Fitting a Minibinder to a BamD-like Lipoprotein

A protein surface that mixes oily and charged side chains poses a chemical problem: a partner has to cover the oily ones without cutting the charged ones off from water and leaving them unpaired. Our target, a BamD-like domain-containing outer membrane lipoprotein from PVC group bacteria, presented such a surface, built mostly from helices. All structures and binding effects here were computed rather than measured, and the predictions may be mistaken.

The target sequence: MAQCHEEAGDFDQALEEYVAMAAIHPDSPLIPKVMIRINEYYYLKENYPVAARVSGKFIERFPEHELASRMAFRWGQCYYKQEAFDDAAARFEDFAKRYPDDPLCAEALFWAGESFRMDKDVPMAFRYYNRCRWDYPESEAAKYARGRLALPEMLAQFEREADLDDE

The starting binder, a minibinder of 64 residues: MSEEEEKRERRRRLIRGIVALLYEIERLLVQLAKEKDEKKQEQIVDTILKVIDVIFDTAAKVEE

Co-folded model of the target and the binder:
Amino acid sequence: MAQCHEEAGDFDQALEEYVAMAAIHPDSPLIPKVMIRINEYYYLKENYPVAARVSGKFIERFPEHELASRMAFRWGQCYYKQEAFDDAAARFEDFAKRYPDDPLCAEALFWAGESFRMDKDVPMAFRYYNRCRWDYPESEAAKYARGRLALPEMLAQFEREADLDDE
Amino acid sequence: MSEEEEKRERRRRLIRGIVALLYEIERLLVQLAKEKDEKKQEQIVDTILKVIDVIFDTAAKVEE
Repeated sequence: MAQCHEEAGDFDQALEEYVAMAAIHPDSPLIPKVMIRINEYYYLKENYPVAARVSGKFIERFPEHELASRMAFRWGQCYYKQEAFDDAAARFEDFAKRYPDDPLCAEALFWAGESFRMDKDVPMAFRYYNRCRWDYPESEAAKYARGRLALPEMLAQFEREADLDDE
Repeated sequence: MSEEEEKRERRRRLIRGIVALLYEIERLLVQLAKEKDEKKQEQIVDTILKVIDVIFDTAAKVEE
């Protein structure tokens, strides 16, 4: 780049203003790109606390970014990997509410079910597996949800809910 | 010294601060890439996130 020399001080100030405005402009990819790189790197290294904090901050600052839904899903995954199952369930539930048209919604419903099951909340796990298979019957997530619904604890839950329906 | 000149000088100081914070992020990223201790890595990431918060808070003041 050829530098324009008006006055050294004025040129440096103009450049600084340009860099700052480009970095914080709504369309600037700089800060979102940095956060995505940090998230991807630490998730792959299995440093889930770091990846979760980056995901949460990303959604707070860039909720309309094209990758915001991916980062929201990653946030739930990070809590699940940390065995913080109540937090994971909340993140996957929130994902389904915030991004209802996202291709990951079937997976979010399934992993909400998994999170509730690991948290020993059988009724909520049952409901989320059924939402997954009913709302997304052709998805791979629905295949796994149907497998989970065959578990003895889920069959028992089915019987409990069928008895309530007879009343 | 006019009110408009004071506003322009304040704006310039704020913008110079944002640029310095962007350079700080670059230094922190280099430090993070070299750090092997997981607890120190977490501290560096937390610092990066705080710097990002300050950048956006400062940018809001530039528009005032």

A script chose the mutations, and each candidate was compared with the working design, the best one up to that point.

We began with Y23K in the binder's first helix. The starting design had no reliable placement on the target, so the tyrosine had no contacts to report. The candidate was a better predicted binder and became the working design. Its lysine formed a salt bridge with target E16, a pairing that may have helped settle the helix in one position.

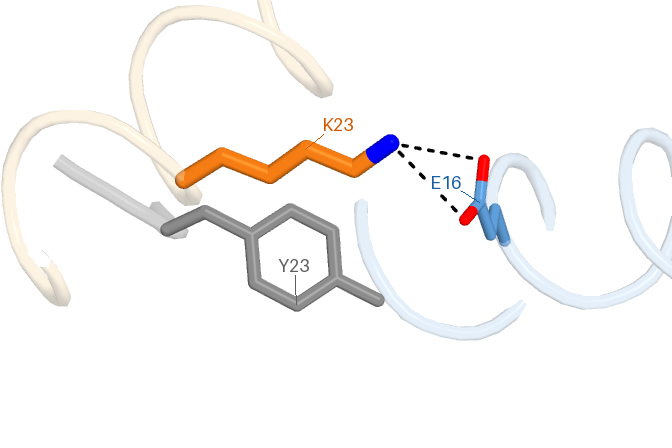
Y23K near target E16, with the old side chain in gray, the new one in orange and target residues in blue. Dashes in these pictures mark polar contacts in a single prediction; a bond that most other predictions lack is treated as absent in the text.

I25F, on the same helix, replaced an isoleucine that made no consistent contact. This candidate outperformed the working design by a wide margin in silico, and we kept it. The phenylalanine lay against target I31 and V34, probably because its larger ring could reach nonpolar surface that isoleucine could not. Contacts also appeared with target E17, N47 and R61.

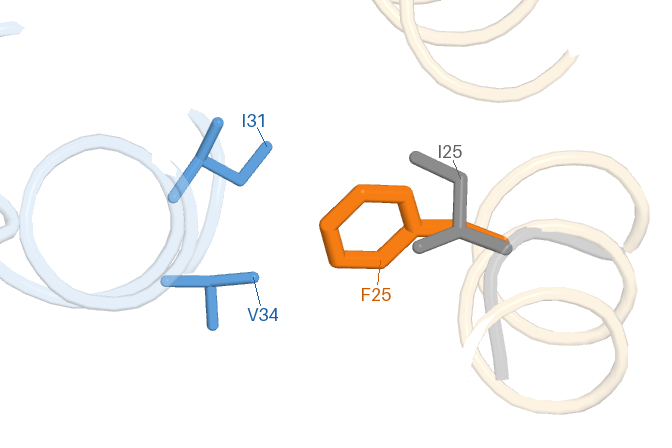
I25F with target I31 and V34.

In the second helix, I48W changed another isoleucine without a lasting partner. Predicted binding stayed about the same, and the candidate was set aside. The tryptophan did cover target V34, M35 and I38, but hydrogen bonds were rearranged elsewhere, with binder Q41 leaving target Y42 and K45 for N47. Gains and losses may have canceled.

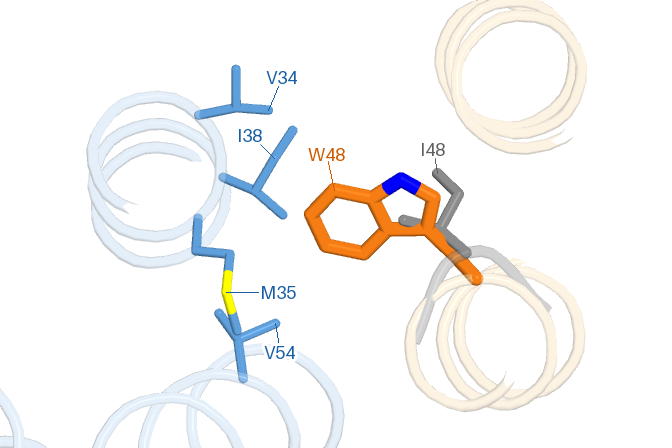
I48W with target V34, M35, I38 and V54.

The next candidate combined I48W, F56L and E63K. Binder I48 still lacked a partner, F56 rested on target I24, I31, R61 and F62, and E63 grazed target M21. Together the mutations were predicted to stabilize the complex, and all three were carried forward. W48 covered target V34, M35 and I38, L56 retained target R61 and F62, and K63 met target P26. This comparison alone could not divide the credit.

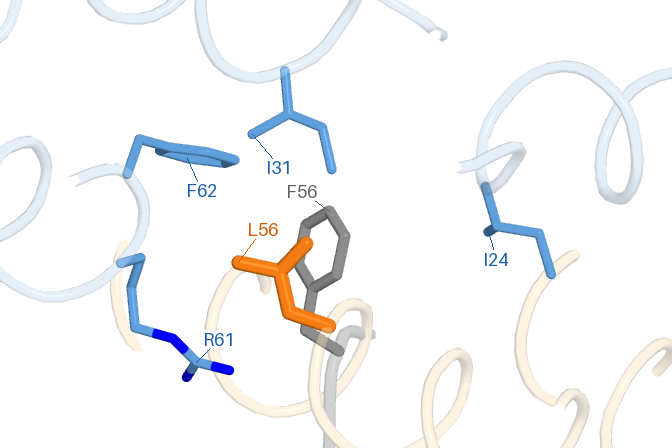
F56L with target I24, I31, R61 and F62.

L56F then reversed one of those mutations, replacing the leucine that lay on target R61 and F62. It underperformed in silico, so leucine stayed. The phenylalanine touched both residues and added target I31, so the contacts did not explain the loss. Perhaps the bulkier ring fitted less comfortably alongside binder W48.

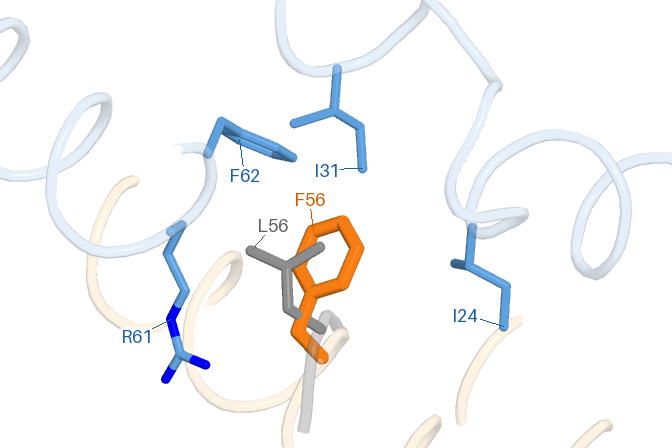
L56F with target I24, I31, R61 and F62.

E42D shortened a binder glutamate that packed against target P49, V50 and R53 and formed a salt bridge with that arginine. The result was a poorer predicted binder, which we dropped. Aspartate preserved the salt bridge but lost the packing, suggesting that glutamate's carbon chain had been doing useful work.

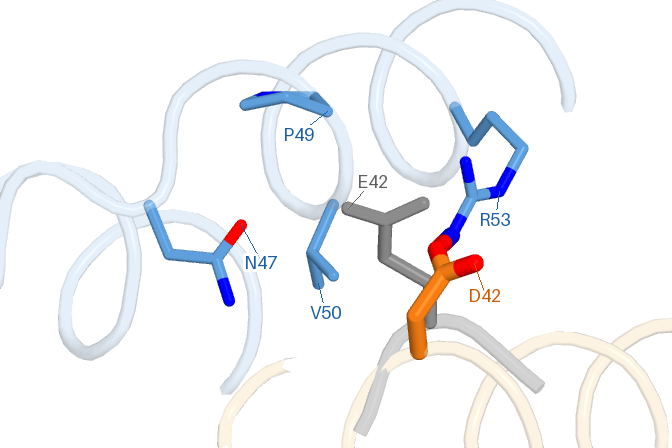
E42D with target N47, P49, V50 and R53.

L22R, F25L and L49Y came as a group. Binder L22 had touched target A20, F25 had touched V34, and L49 had sat against R53, V54 and K57. The candidate underperformed severely in silico and was discarded. It had no dependable pose from which to read contacts. Three nonpolar contact residues had changed at once, and none could be singled out as the cause.

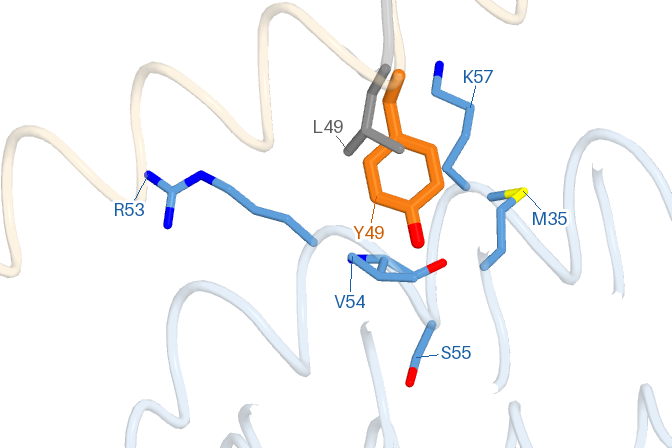
L49Y, with the variant overlaid on the earlier design's pose, near target M35, R53, V54, S55 and K57.

R16K exchanged one positive side chain for another where the binder formed a salt bridge with target E17. Predicted binding was essentially unchanged, and arginine remained. The lysine only brushed target Q13 and E17, so the bridge apparently contributed little.

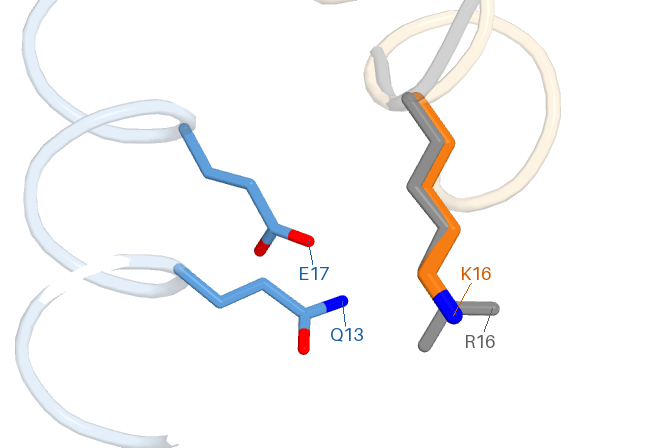
R16K with target Q13 and E17.

E42V returned to the binder glutamate that lay along target P49, V50 and R53 and paired with the arginine's charge. Valine made a better predicted binder, and this became the working design. It gave up the salt bridge while still packing on target V50 and R53. Taken with the aspartate result, this suggested that nonpolar contact mattered more here than charge.

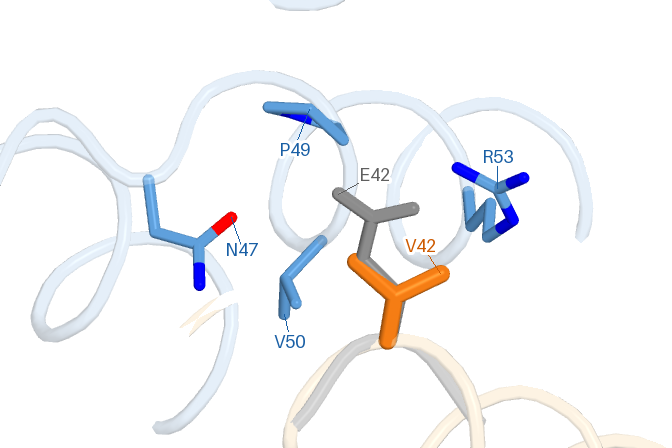
E42V with target N47, P49, V50 and R53.

One turn along, D46Y replaced a binder aspartate that also formed a salt bridge with target R53. The mutation was predicted to destabilize the complex and was not kept. Tyrosine leaned on R53, but the bridge disappeared, as did binder V42's contact with that arginine. With binder E42 already gone, D46 may have been the charged partner R53 needed.

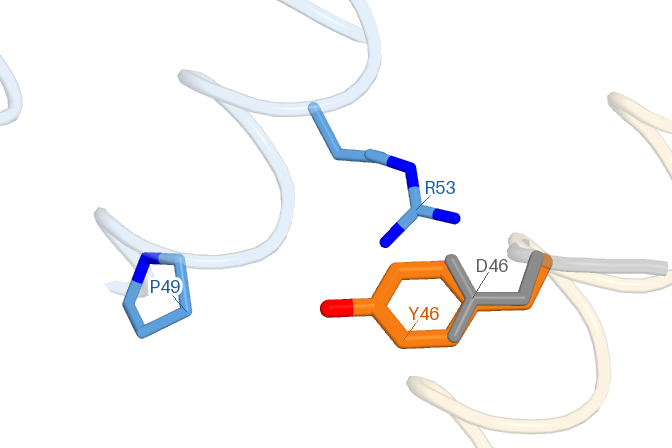
D46Y with target P49 and R53.

E38D trimmed a binder glutamate resting on N47, in a target loop. It neither outperformed nor underperformed in silico, leaving the working design as it was. Aspartate still touched N47 and added a hydrogen bond involving the backbone, which seemingly offered little over bonding to water.

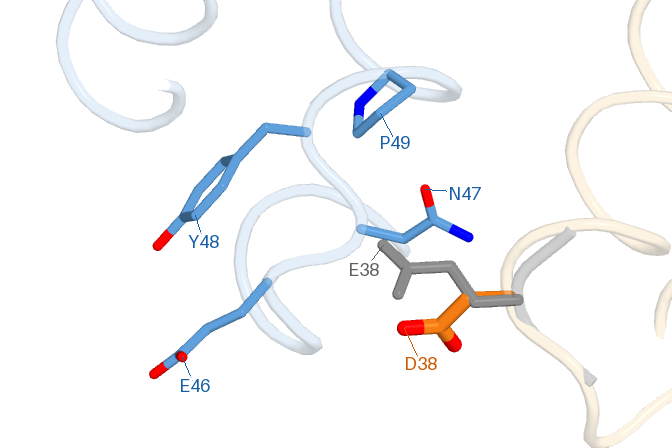
E38D with target E46, N47, Y48 and P49.

W48I took out the binder tryptophan covering target V34, M35 and I38. The candidate was a poorer predicted binder, so tryptophan was retained. Isoleucine again found no stable contact, presumably for lack of reach. Thus a ring that had made no difference when first added did help in this later design: a mutation's value can depend on the residues around it.

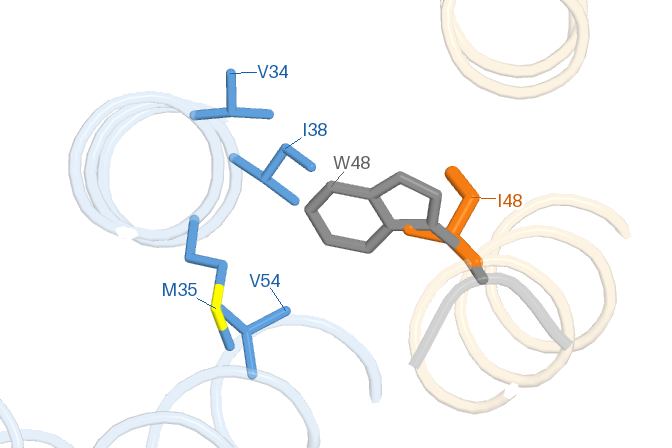
W48I with target V34, M35, I38 and V54.

D57E lengthened the binder acid paired with target R61. The predicted stability of the complex hardly moved, and we stayed with aspartate. Glutamate made the same salt bridge, probably because a flexible arginine can accommodate either length.

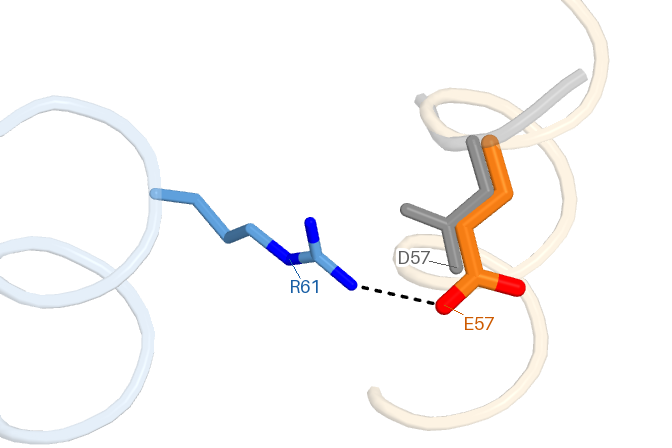
D57E with target R61.

Near the binder's C terminus, V62M replaced a valine with no regular target contact. This candidate performed on a par with the working design in silico and was not adopted. Methionine reached target M21, but a contact at the end of a helix may have been too exposed or mobile to matter.

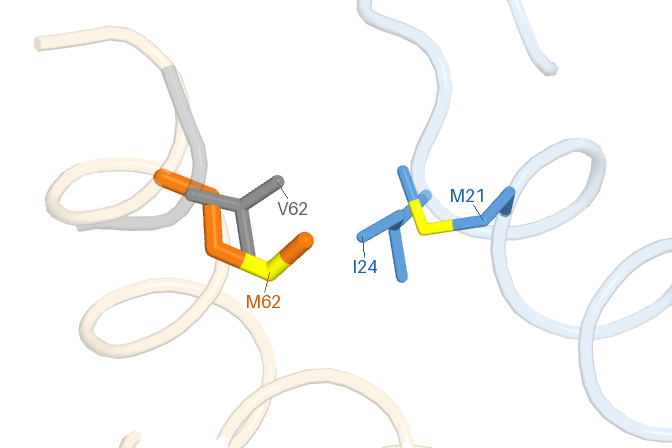
V62M with target M21 and I24.

L49A cut back the binder leucine set against target R53, V54 and K57. It was predicted to destabilize the complex greatly, and leucine stayed. Alanine touched only K57, while binder V42 lost target V50 and R53, and binder W48 lost target V34. The leucine seemed both to fill space over V54 and to keep its neighbors seated.

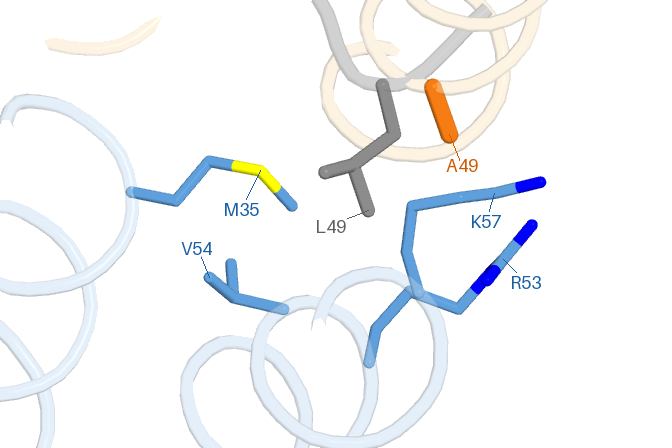
L49A with target M35, R53, V54 and K57.

L49E put an acid in place of that same leucine, beside target R53, V54 and K57. This was a far poorer predicted binder and was rejected. No reliable pose emerged. Despite the positive charges nearby, the position probably called for a nonpolar group against V54 and the carbon stems of the arginine and lysine, where burying a carboxylate would be costly.

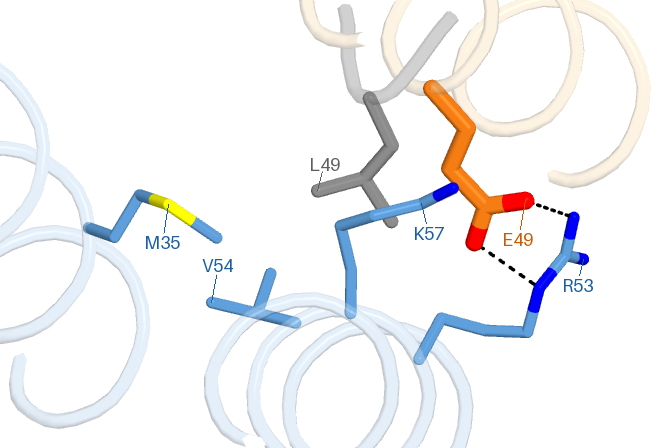
L49E with target M35, R53, V54 and K57.

L56K introduced a positive charge where the binder's leucine met target R61 and F62. The candidate underperformed heavily in silico and was left behind. Lysine barely reached R61 and lost F62. Lost nonpolar packing and repulsion from the arginine were both plausible causes.

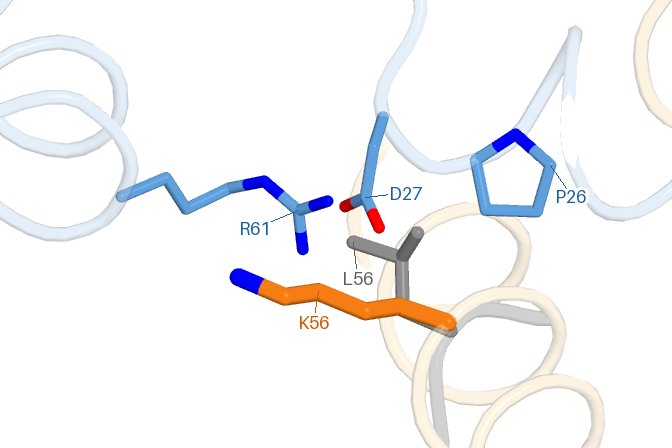
L56K, with the old binder overlaid on the new pose, near target P26, D27 and R61.

E38R reversed the charge of the binder glutamate touching target N47. Predicted binding was much the same, and the mutation was not taken up. Arginine formed hydrogen bonds to the backbone of target K45 and E46. Since glutamate, aspartate and arginine all fared alike, this position appeared tolerant of different polar side chains.

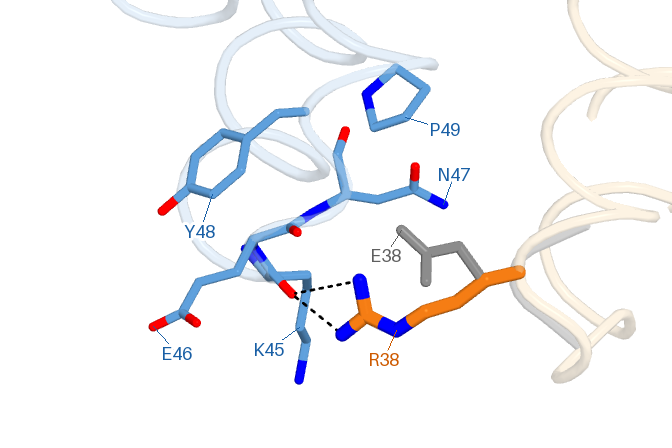
E38R with target K45, E46, N47, Y48 and P49.

The best design overall therefore carried Y23K, I25F, E42V, I48W, F56L and E63K. It was a far better predicted binder than the start, with a confidently modelled interface.

Its sequence: MSEEEEKRERRRRLIRGIVALLKEFERLLVQLAKEKDEKKQVQIVDTWLKVIDVILDTAAKVKE

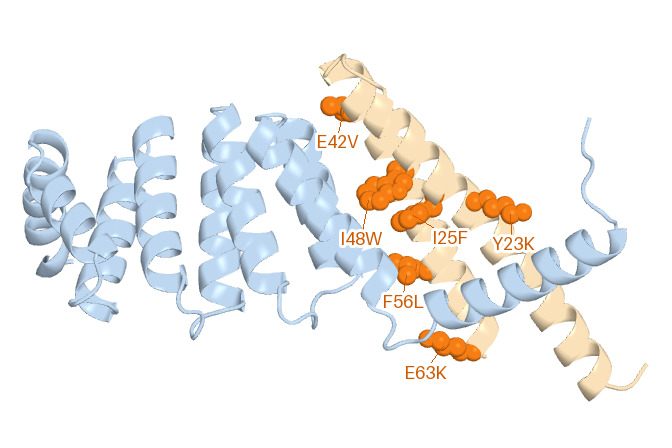
The final complex, with the target in pale blue, the binder in pale orange and side chains that differ from the start as orange spheres.

So what did this target want? The predictions favored a nonpolar center: large aromatic rings at binder positions 25 and 48 over the target patch of V34, M35 and I38, leucine at 49 against target V54, leucine at 56 against target R61 and F62, and valine at 42 on target V50. Around that center they favored selected charge pairs, with binder K23 facing target E16 and binder D46 facing target R53. Binder positions 16, 38, 57 and 62 tolerated the substitutions tried, and K63 was never tested alone.

The predictions argued most strongly against shrinking or acidifying binder L49 and against lysine at 56, and also against phenylalanine at 56, aspartate at 42, tyrosine at 46 and isoleucine at 48. In these models, a charged target residue did not always call for an opposite charge, since its carbon stem could serve as packing surface, and an added contact did not by itself make a better design.